# Mutating an antibody Fv against a DUF1330 protein

The target was a DUF1330 domain-containing protein from Mycobacteriales: MTAIEPNENQLATLMAAAADLDTPVVMINLLQFKPDGVANYQRYAKEVMPFLEAVGATIEYAGEASHVVAGDIDRPFWDAIVVVRYPSRAAFVSMVTNPGYHENAHVHRAAALQSTHLVATDPWVQI

The starting binder was an antibody Fv: VH: QVQLKQSDAELVKPGASVKISCKASGYFFTSRAMHWVKQKPEQGLDWIGYIRFLNGSTKYNEKFKDKVTLTADKSSSTASMHLNSLTSEDSAVYFCKRTHGTVTYWGQGTTLTVSS VL: DILMTQSHKFMSTSVGDRVSITCKASQDINKFLAWYQQKPGRSPKVLIYSASHRQTGVPDRFTGSGSGTDFTLTISNVQSEDLTDYFCQQAFSGPLTFGVGTKLELK

Modelled complex:
Amino acid sequence: MTAIEPNENQLATLMAAAADLDTPVVMINLLQFKPDGVANYQRYAKEVMPFLEAVGATIEYAGEASHVVAGDIDRPFWDAIVVVRYPSRAAFVSMVTNPGYHENAHVHRAAALQSTHLVATDPWVQI
Amino acid sequence: QVQLKQSDAELVKPGASVKISCKASGYFFTSRAMHWVKQKPEQGLDWIGYIRFLNGSTKYNEKFKDKVTLTADKSSSTASMHLNSLTSEDSAVYFCKRTHGTVTYWGQGTTLTVSS
Amino acid sequence: DILMTQSHKFMSTSVGDRVSITCKASQDINKFLAWYQQKPGRSPKVLIYSASHRQTGVPDRFTGSGSGTDFTLTISNVQSEDLTDYFCQQAFSGPLTFGVGTKLELK
């Protein structure tokens, strides 16, 4: 399967960054769906909510990419963008390492996605 | 590569105030926090708090909230720690530190001696 | 606050030996733990991050292990330059807290 999950080194880098960043982190999900993957992602969105709530995370934005307005590409490569705020990097790691998250939510995410980039960011401004 | 240069050692009298500075050079990202740590002989390390250069936001260990004020100047890439109402318990080595990626950078330390 | 306890303030060893330094957290911190080395008069140097990942340039005789509450720094084939102070730091939640340190001494 494509790299839709953090590997050990990516998680270690995130954990190392927490040494100085006990602050909110905003996760940018760039999503490309499999054929018929939208239904699976909608199921994931429902199933993940208790896990997000348990760690204090909130969905800041979710939207479908419709048109390229500027750039050297005619059509959006990513189908959707989902932005999630976690209170800390520890909160994110706690969720994604929870066996219940894997068994009950992540399986639907994995079924939905052809490819993804998941990028941790630190806000320049509060939205 | 990030380098952190701290101000020189200070010898001060009880009741005075002091400012310890930490200048960052090299590749510098303003969104990152600068942390401050106190080290007394035989007592280990205490985390004081941090300040973010981008917006000046701070977080303090409650232990130091009334003792310390953190400030930052983006234009000079300098963070400063102000300690007030000094007593002998404030005598220590003070470090600034920050992490970039997996690498943690420490200043060389500033020795503060509070003596009558 | 999360208390980080290193049960031994001093440990005696010989060059060439294997030694293990322990650190215990007062609550589950997953793998949000770093190990530092500090030589007298110098600033701390990170050896291990994320409980088990060696920092670039750190010799492979240094290994970290553990998760949750119990963590170990193991030094195999101890060298004379390793006879100094070691402490852990948790980065799971603020305030960031440190162990008081373990000094490794020549037997």

The site comprised helical residues from E8 to D20 and from R89 to T97, together with loop residues L21 to T23 and D122 to W124. Binder residues carry H: or L: for the heavy or light chain and are numbered sequentially along each; target residues have no prefix. All structures and outcomes here were predicted computationally, and none was measured.

## The helical face

Step 1 introduced L:K31->L + L:H53->F, and the binder was predicted to be inferior to the starting design. L:K31 in CDR-L1 had rested against M15, and L:H53 in CDR-L2 against E8 and A12. Both replacements removed polar groups, but the variant could not be placed reliably on the target, leaving the cause open.

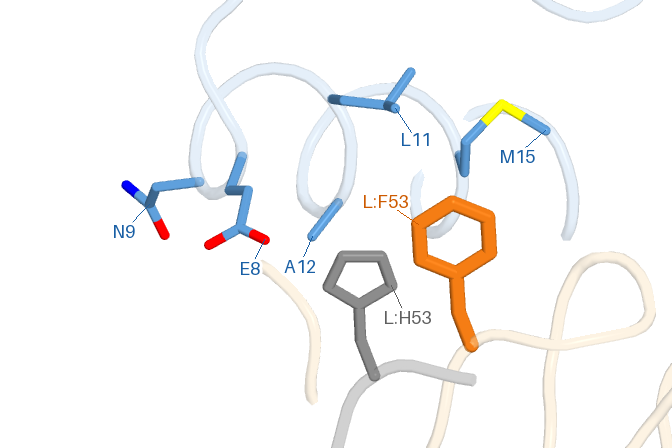
L:H53->F near E8, N9, A12 and M15, with the old side chain gray, the new one orange and target residues blue. The close-ups each come from a single predicted structure, whose polar contacts are dashed; the text goes by what most predictions agree on, which may be fewer bonds.

In step 2, H:R98->H + H:T102->W in CDR-H3 brought a predicted loss in complex formation. H:R98 had only grazed D20, while H:T102 lay against T13 and A16. No dependable complex emerged; tryptophan may have been too bulky, although the two mutations were not separated.

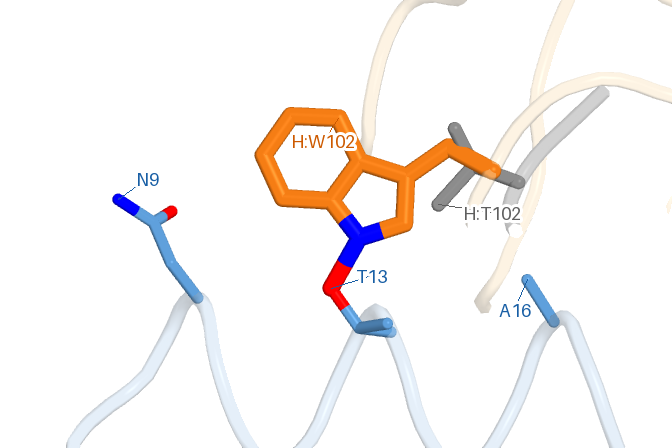
H:T102->W beside N9, T13 and A16.

Step 3 compared the framework mutation L:Y49->M with the current lead, and the lead was the better predicted binder. The tyrosine had covered A12 and A16. Methionine gave no trustworthy binding arrangement, suggesting that these small side chains suited a flat ring better than a flexible chain.

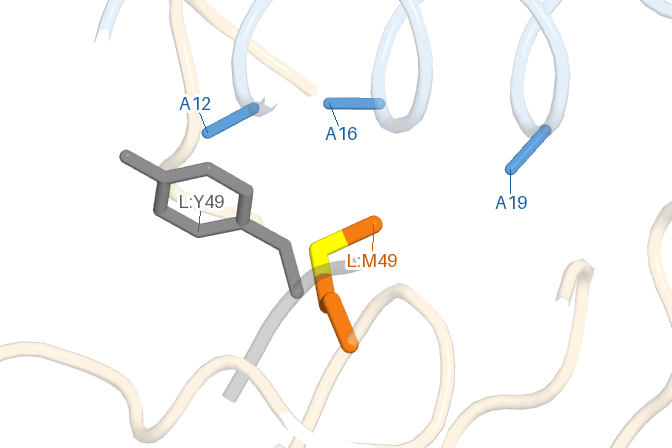
L:Y49->M beside A12, A16 and A19.

Step 4, H:L54->S + L:H53->F, was computed to be detrimental to binding. Serine removed the hydrophobic side chain that had met W124 from CDR-H2, and phenylalanine again replaced the histidine beside E8. The variant's position on the target was uncertain, and neither mutation could be singled out.

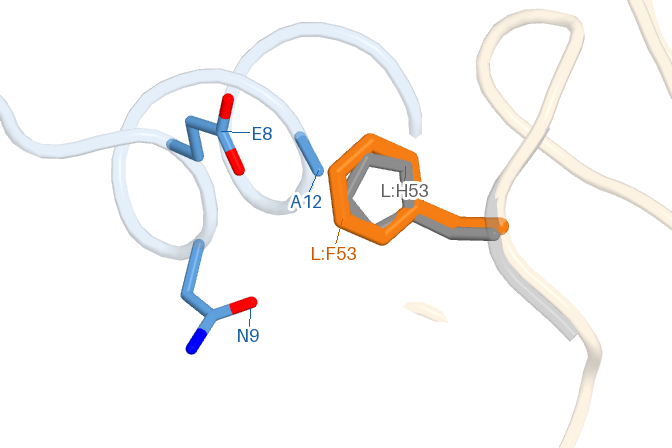
L:H53->F near E8, N9 and A12.

The step 5 variant, H:T102->D + L:F92->L, was seemingly a weaker binder when modelled. It introduced a charge where threonine had met T13 and A16, and removed the CDR-L3 ring that touched A90. Without a credible complex, its new contacts were unknown. The starting design remained the lead.

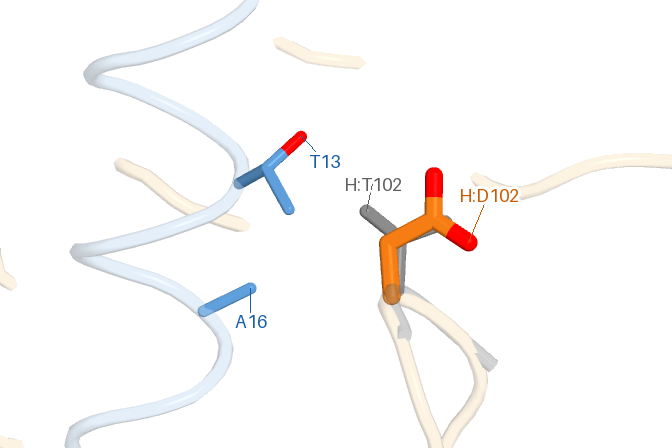
H:T102->D beside T13 and A16.

## The loops around D22 and W124

With L:G94->H in step 6, the binder's predicted hold tightened. This CDR-L3 glycine had hydrogen-bonded to D22 through its backbone; histidine instead lay against D22 and hydrogen-bonded to the A19 backbone. H:Y50 and H:R52 gained contact with L21, and H:Y50 a hydrogen bond to D22, although the H:L54–W124, L:F32–R89 and L:Y49–A16 contacts lapsed. A polar ring probably suited this acidic loop by adding surface while still able to form hydrogen bonds. The variant became the current lead.

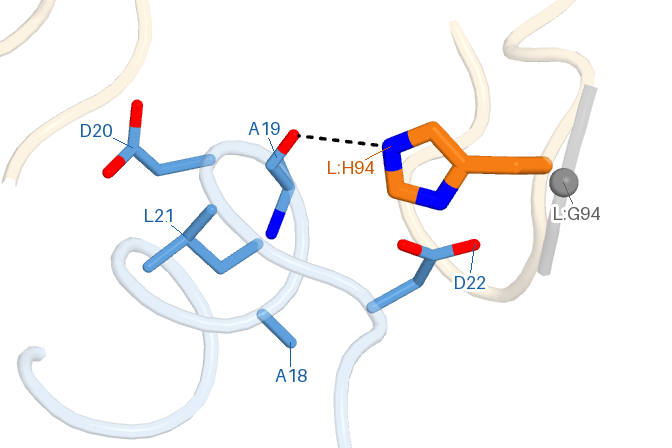
L:G94->H beside target residues A18 to D22.

Step 7 installed H:L54->F + L:K31->S, giving a binder predicted to be about equivalent. Phenylalanine reached W124, which leucine no longer steadily touched, and serine kept the contact with M15. The effects may have been small or may have cancelled, and neither mutation was retained.

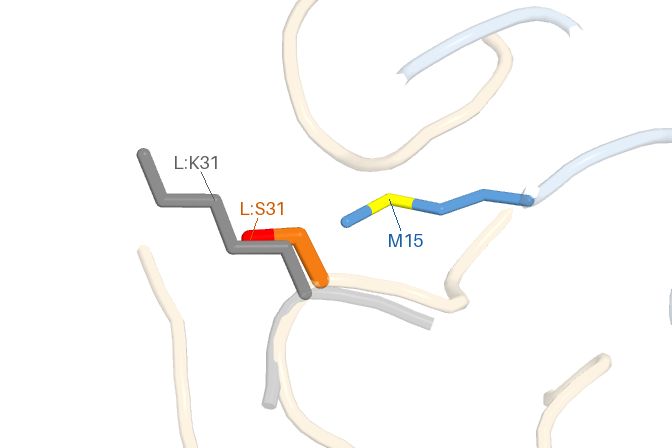
L:K31->S next to M15.

In step 8, H:L54->F + L:Q89->N produced a large predicted gain. Phenylalanine again met W124, plausibly a favorable pairing of aromatic rings, while neither residue at L:89 in CDR-L3 steadily touched the target. H:R32 gained a salt bridge to D122, the H:A33 backbone bonded to D20, and H:H35 took over from L:H94 in bonding to the A19 backbone. The contrast with step 7 could reflect an indirect effect of L:N89, the retention of L:K31, or both. The pair was carried forward.

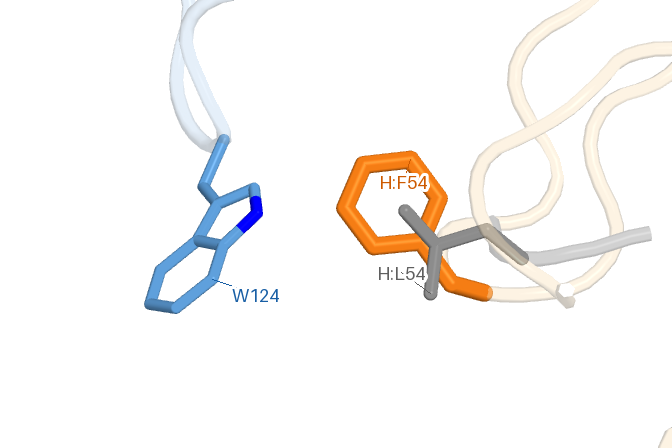
H:L54->F next to W124.

## The surface around A18 and A90

Step 9 set L:F32->W + L:A91->F against the current lead, and the lead was by far the better predicted binder. L:F32 had spanned M15, A18, A90 and V93, and L:A91 had sat against A18 and A19. The enlarged side chains yielded no reliable complex, perhaps because one or both crowded an already close fit.

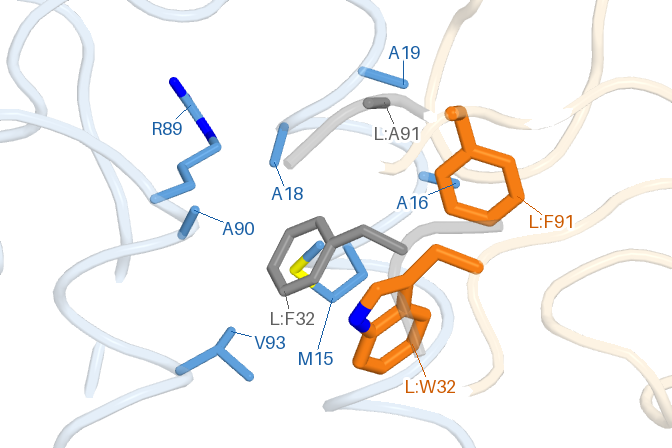
L:F32->W + L:A91->F among M15, A18, A19, R89, A90 and V93.

Step 10, H:F29->L + L:F92->H, was predicted to be beneficial. Position H:29 in CDR-H1 made no steady target contact before or after, and histidine touched A90 as phenylalanine had. Elsewhere, H:R32 settled against D122 and the L:F32–R89 and L:Y49–A16 contacts returned, while L:N30 lost a hydrogen bond to T97. The mutated residues' own contacts did not explain the gain. Both entered the lead.

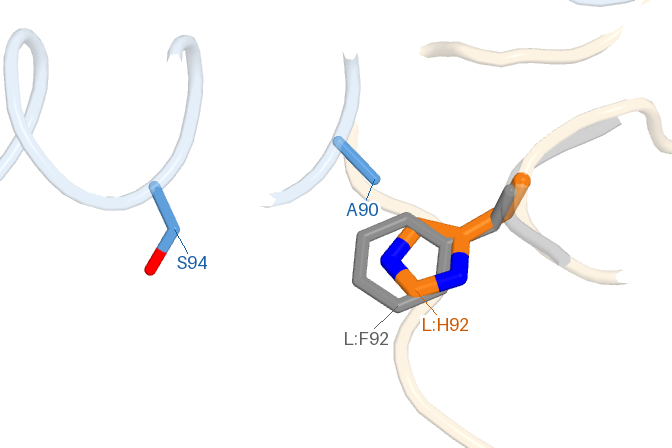
L:F92->H near A90 and S94.

## Contacts with T13, D22 and W124

The step 11 variant, H:T102->L, appeared a much weaker binder in the model. Leucine still touched T13, and L:H94 gained a hydrogen bond to D22. However, H:R32 no longer lay against D122, and the H:A33–D20 and H:H35–A19 hydrogen bonds disappeared. The larger side chain may have displaced the heavy chain, and the earlier tryptophan and aspartate results were also consistent with a preference for a small, uncharged residue.

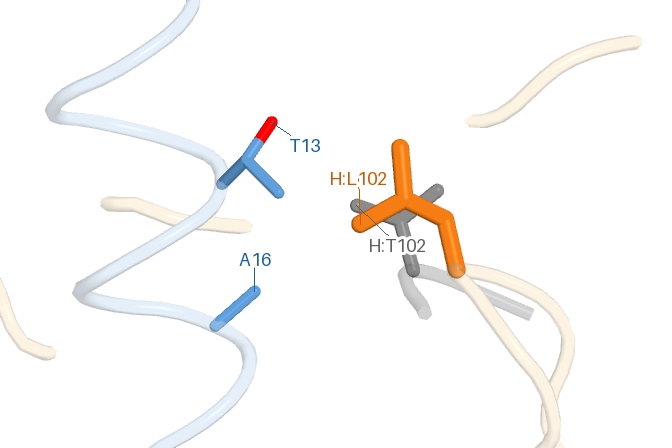
H:T102->L beside T13 and A16.

With L:N30->S + L:H94->G in step 12, the predicted hold loosened greatly. In CDR-L1, asparagine had brushed M15, V93 and T97, whereas serine brushed only V93. Glycine gave up D22 and merely skimmed L21. New H:T102–A16 and L:L96–L21 contacts came with the loss of H:R32 packing on D122, the H:A33–D20 bond and the H:Y50–L21 contact. Step 6 suggested that removing histidine contributed, though serine's share was unknown.

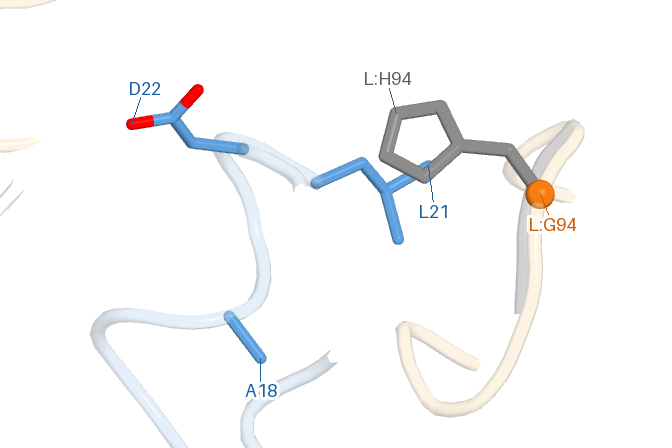
L:H94->G near A18, L21 and D22.

Step 13 installed H:F54->V alone, and the binder was predicted to be inferior. Valine made no steady target contact and H:R32 ceased to pack against D122, although L:H94 gained a hydrogen bond to D22. Valine was presumably too short to reach W124 as phenylalanine had.

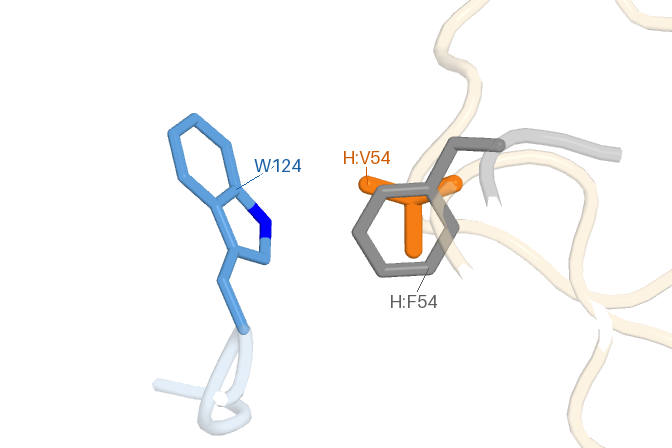
H:F54->V next to W124.

In step 14, H:S31->I + H:T102->D caused a large predicted loss. The CDR-H1 serine had lightly touched L21 and W124, and the threonine had met T13. No convincing complex was obtained. Aspartate had now featured in two unfavorable pairs, but was never tested alone.

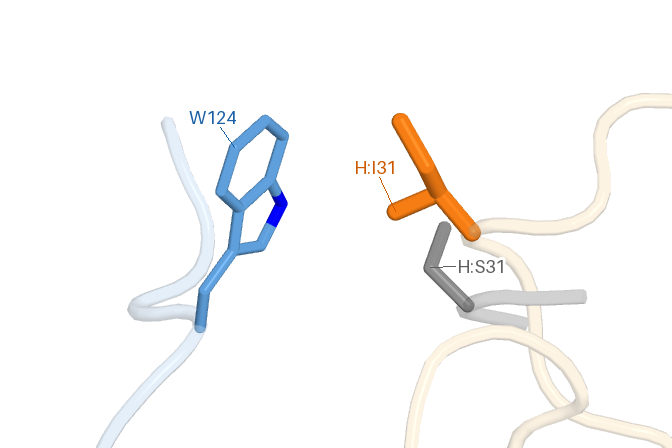
H:S31->I near W124.

## The interface as a whole

The best design was that of step 10, carrying H:F29->L + H:L54->F + L:Q89->N + L:F92->H + L:G94->H. It was predicted to bind far better than the start, with moderate confidence in the modelled interface.

Its sequence was: VH: QVQLKQSDAELVKPGASVKISCKASGYFLTSRAMHWVKQKPEQGLDWIGYIRFFNGSTKYNEKFKDKVTLTADKSSSTASMHLNSLTSEDSAVYFCKRTHGTVTYWGQGTTLTVSS VL: DILMTQSHKFMSTSVGDRVSITCKASQDINKFLAWYQQKPGRSPKVLIYSASHRQTGVPDRFTGSGSGTDFTLTISNVQSEDLTDYFCNQAHSHPLTFGVGTKLELK

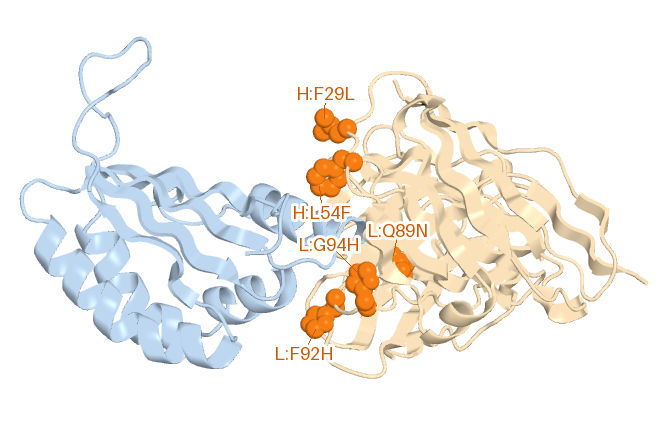
The final complex, with the target pale blue, the binder pale orange and side chains differing from the start as orange spheres.

The predictions favored a binder that met the target's acidic residues with basic and hydrogen-bonding groups: H:R32 at D20 and D122, H:K59 and H:Y50 at D22, and H:H35 and the H:A33 backbone around A19 and D20. Single mutations supported histidine at L:94 against D22, an aromatic ring at H:54 reaching W124, tyrosine at L:49 over A12 and A16, and a small threonine at H:102 against T13.

Paired mutations more tentatively favored keeping L:H53 beside E8 and N9, and L:F32 and L:A91 on the largely nonpolar surface around M15, A18 and A90. The changes to avoid, on these predictions, were added bulk or negative charge at H:102, joint enlargement of L:32 and L:91, and shortening of the side chains that reached D22 and W124.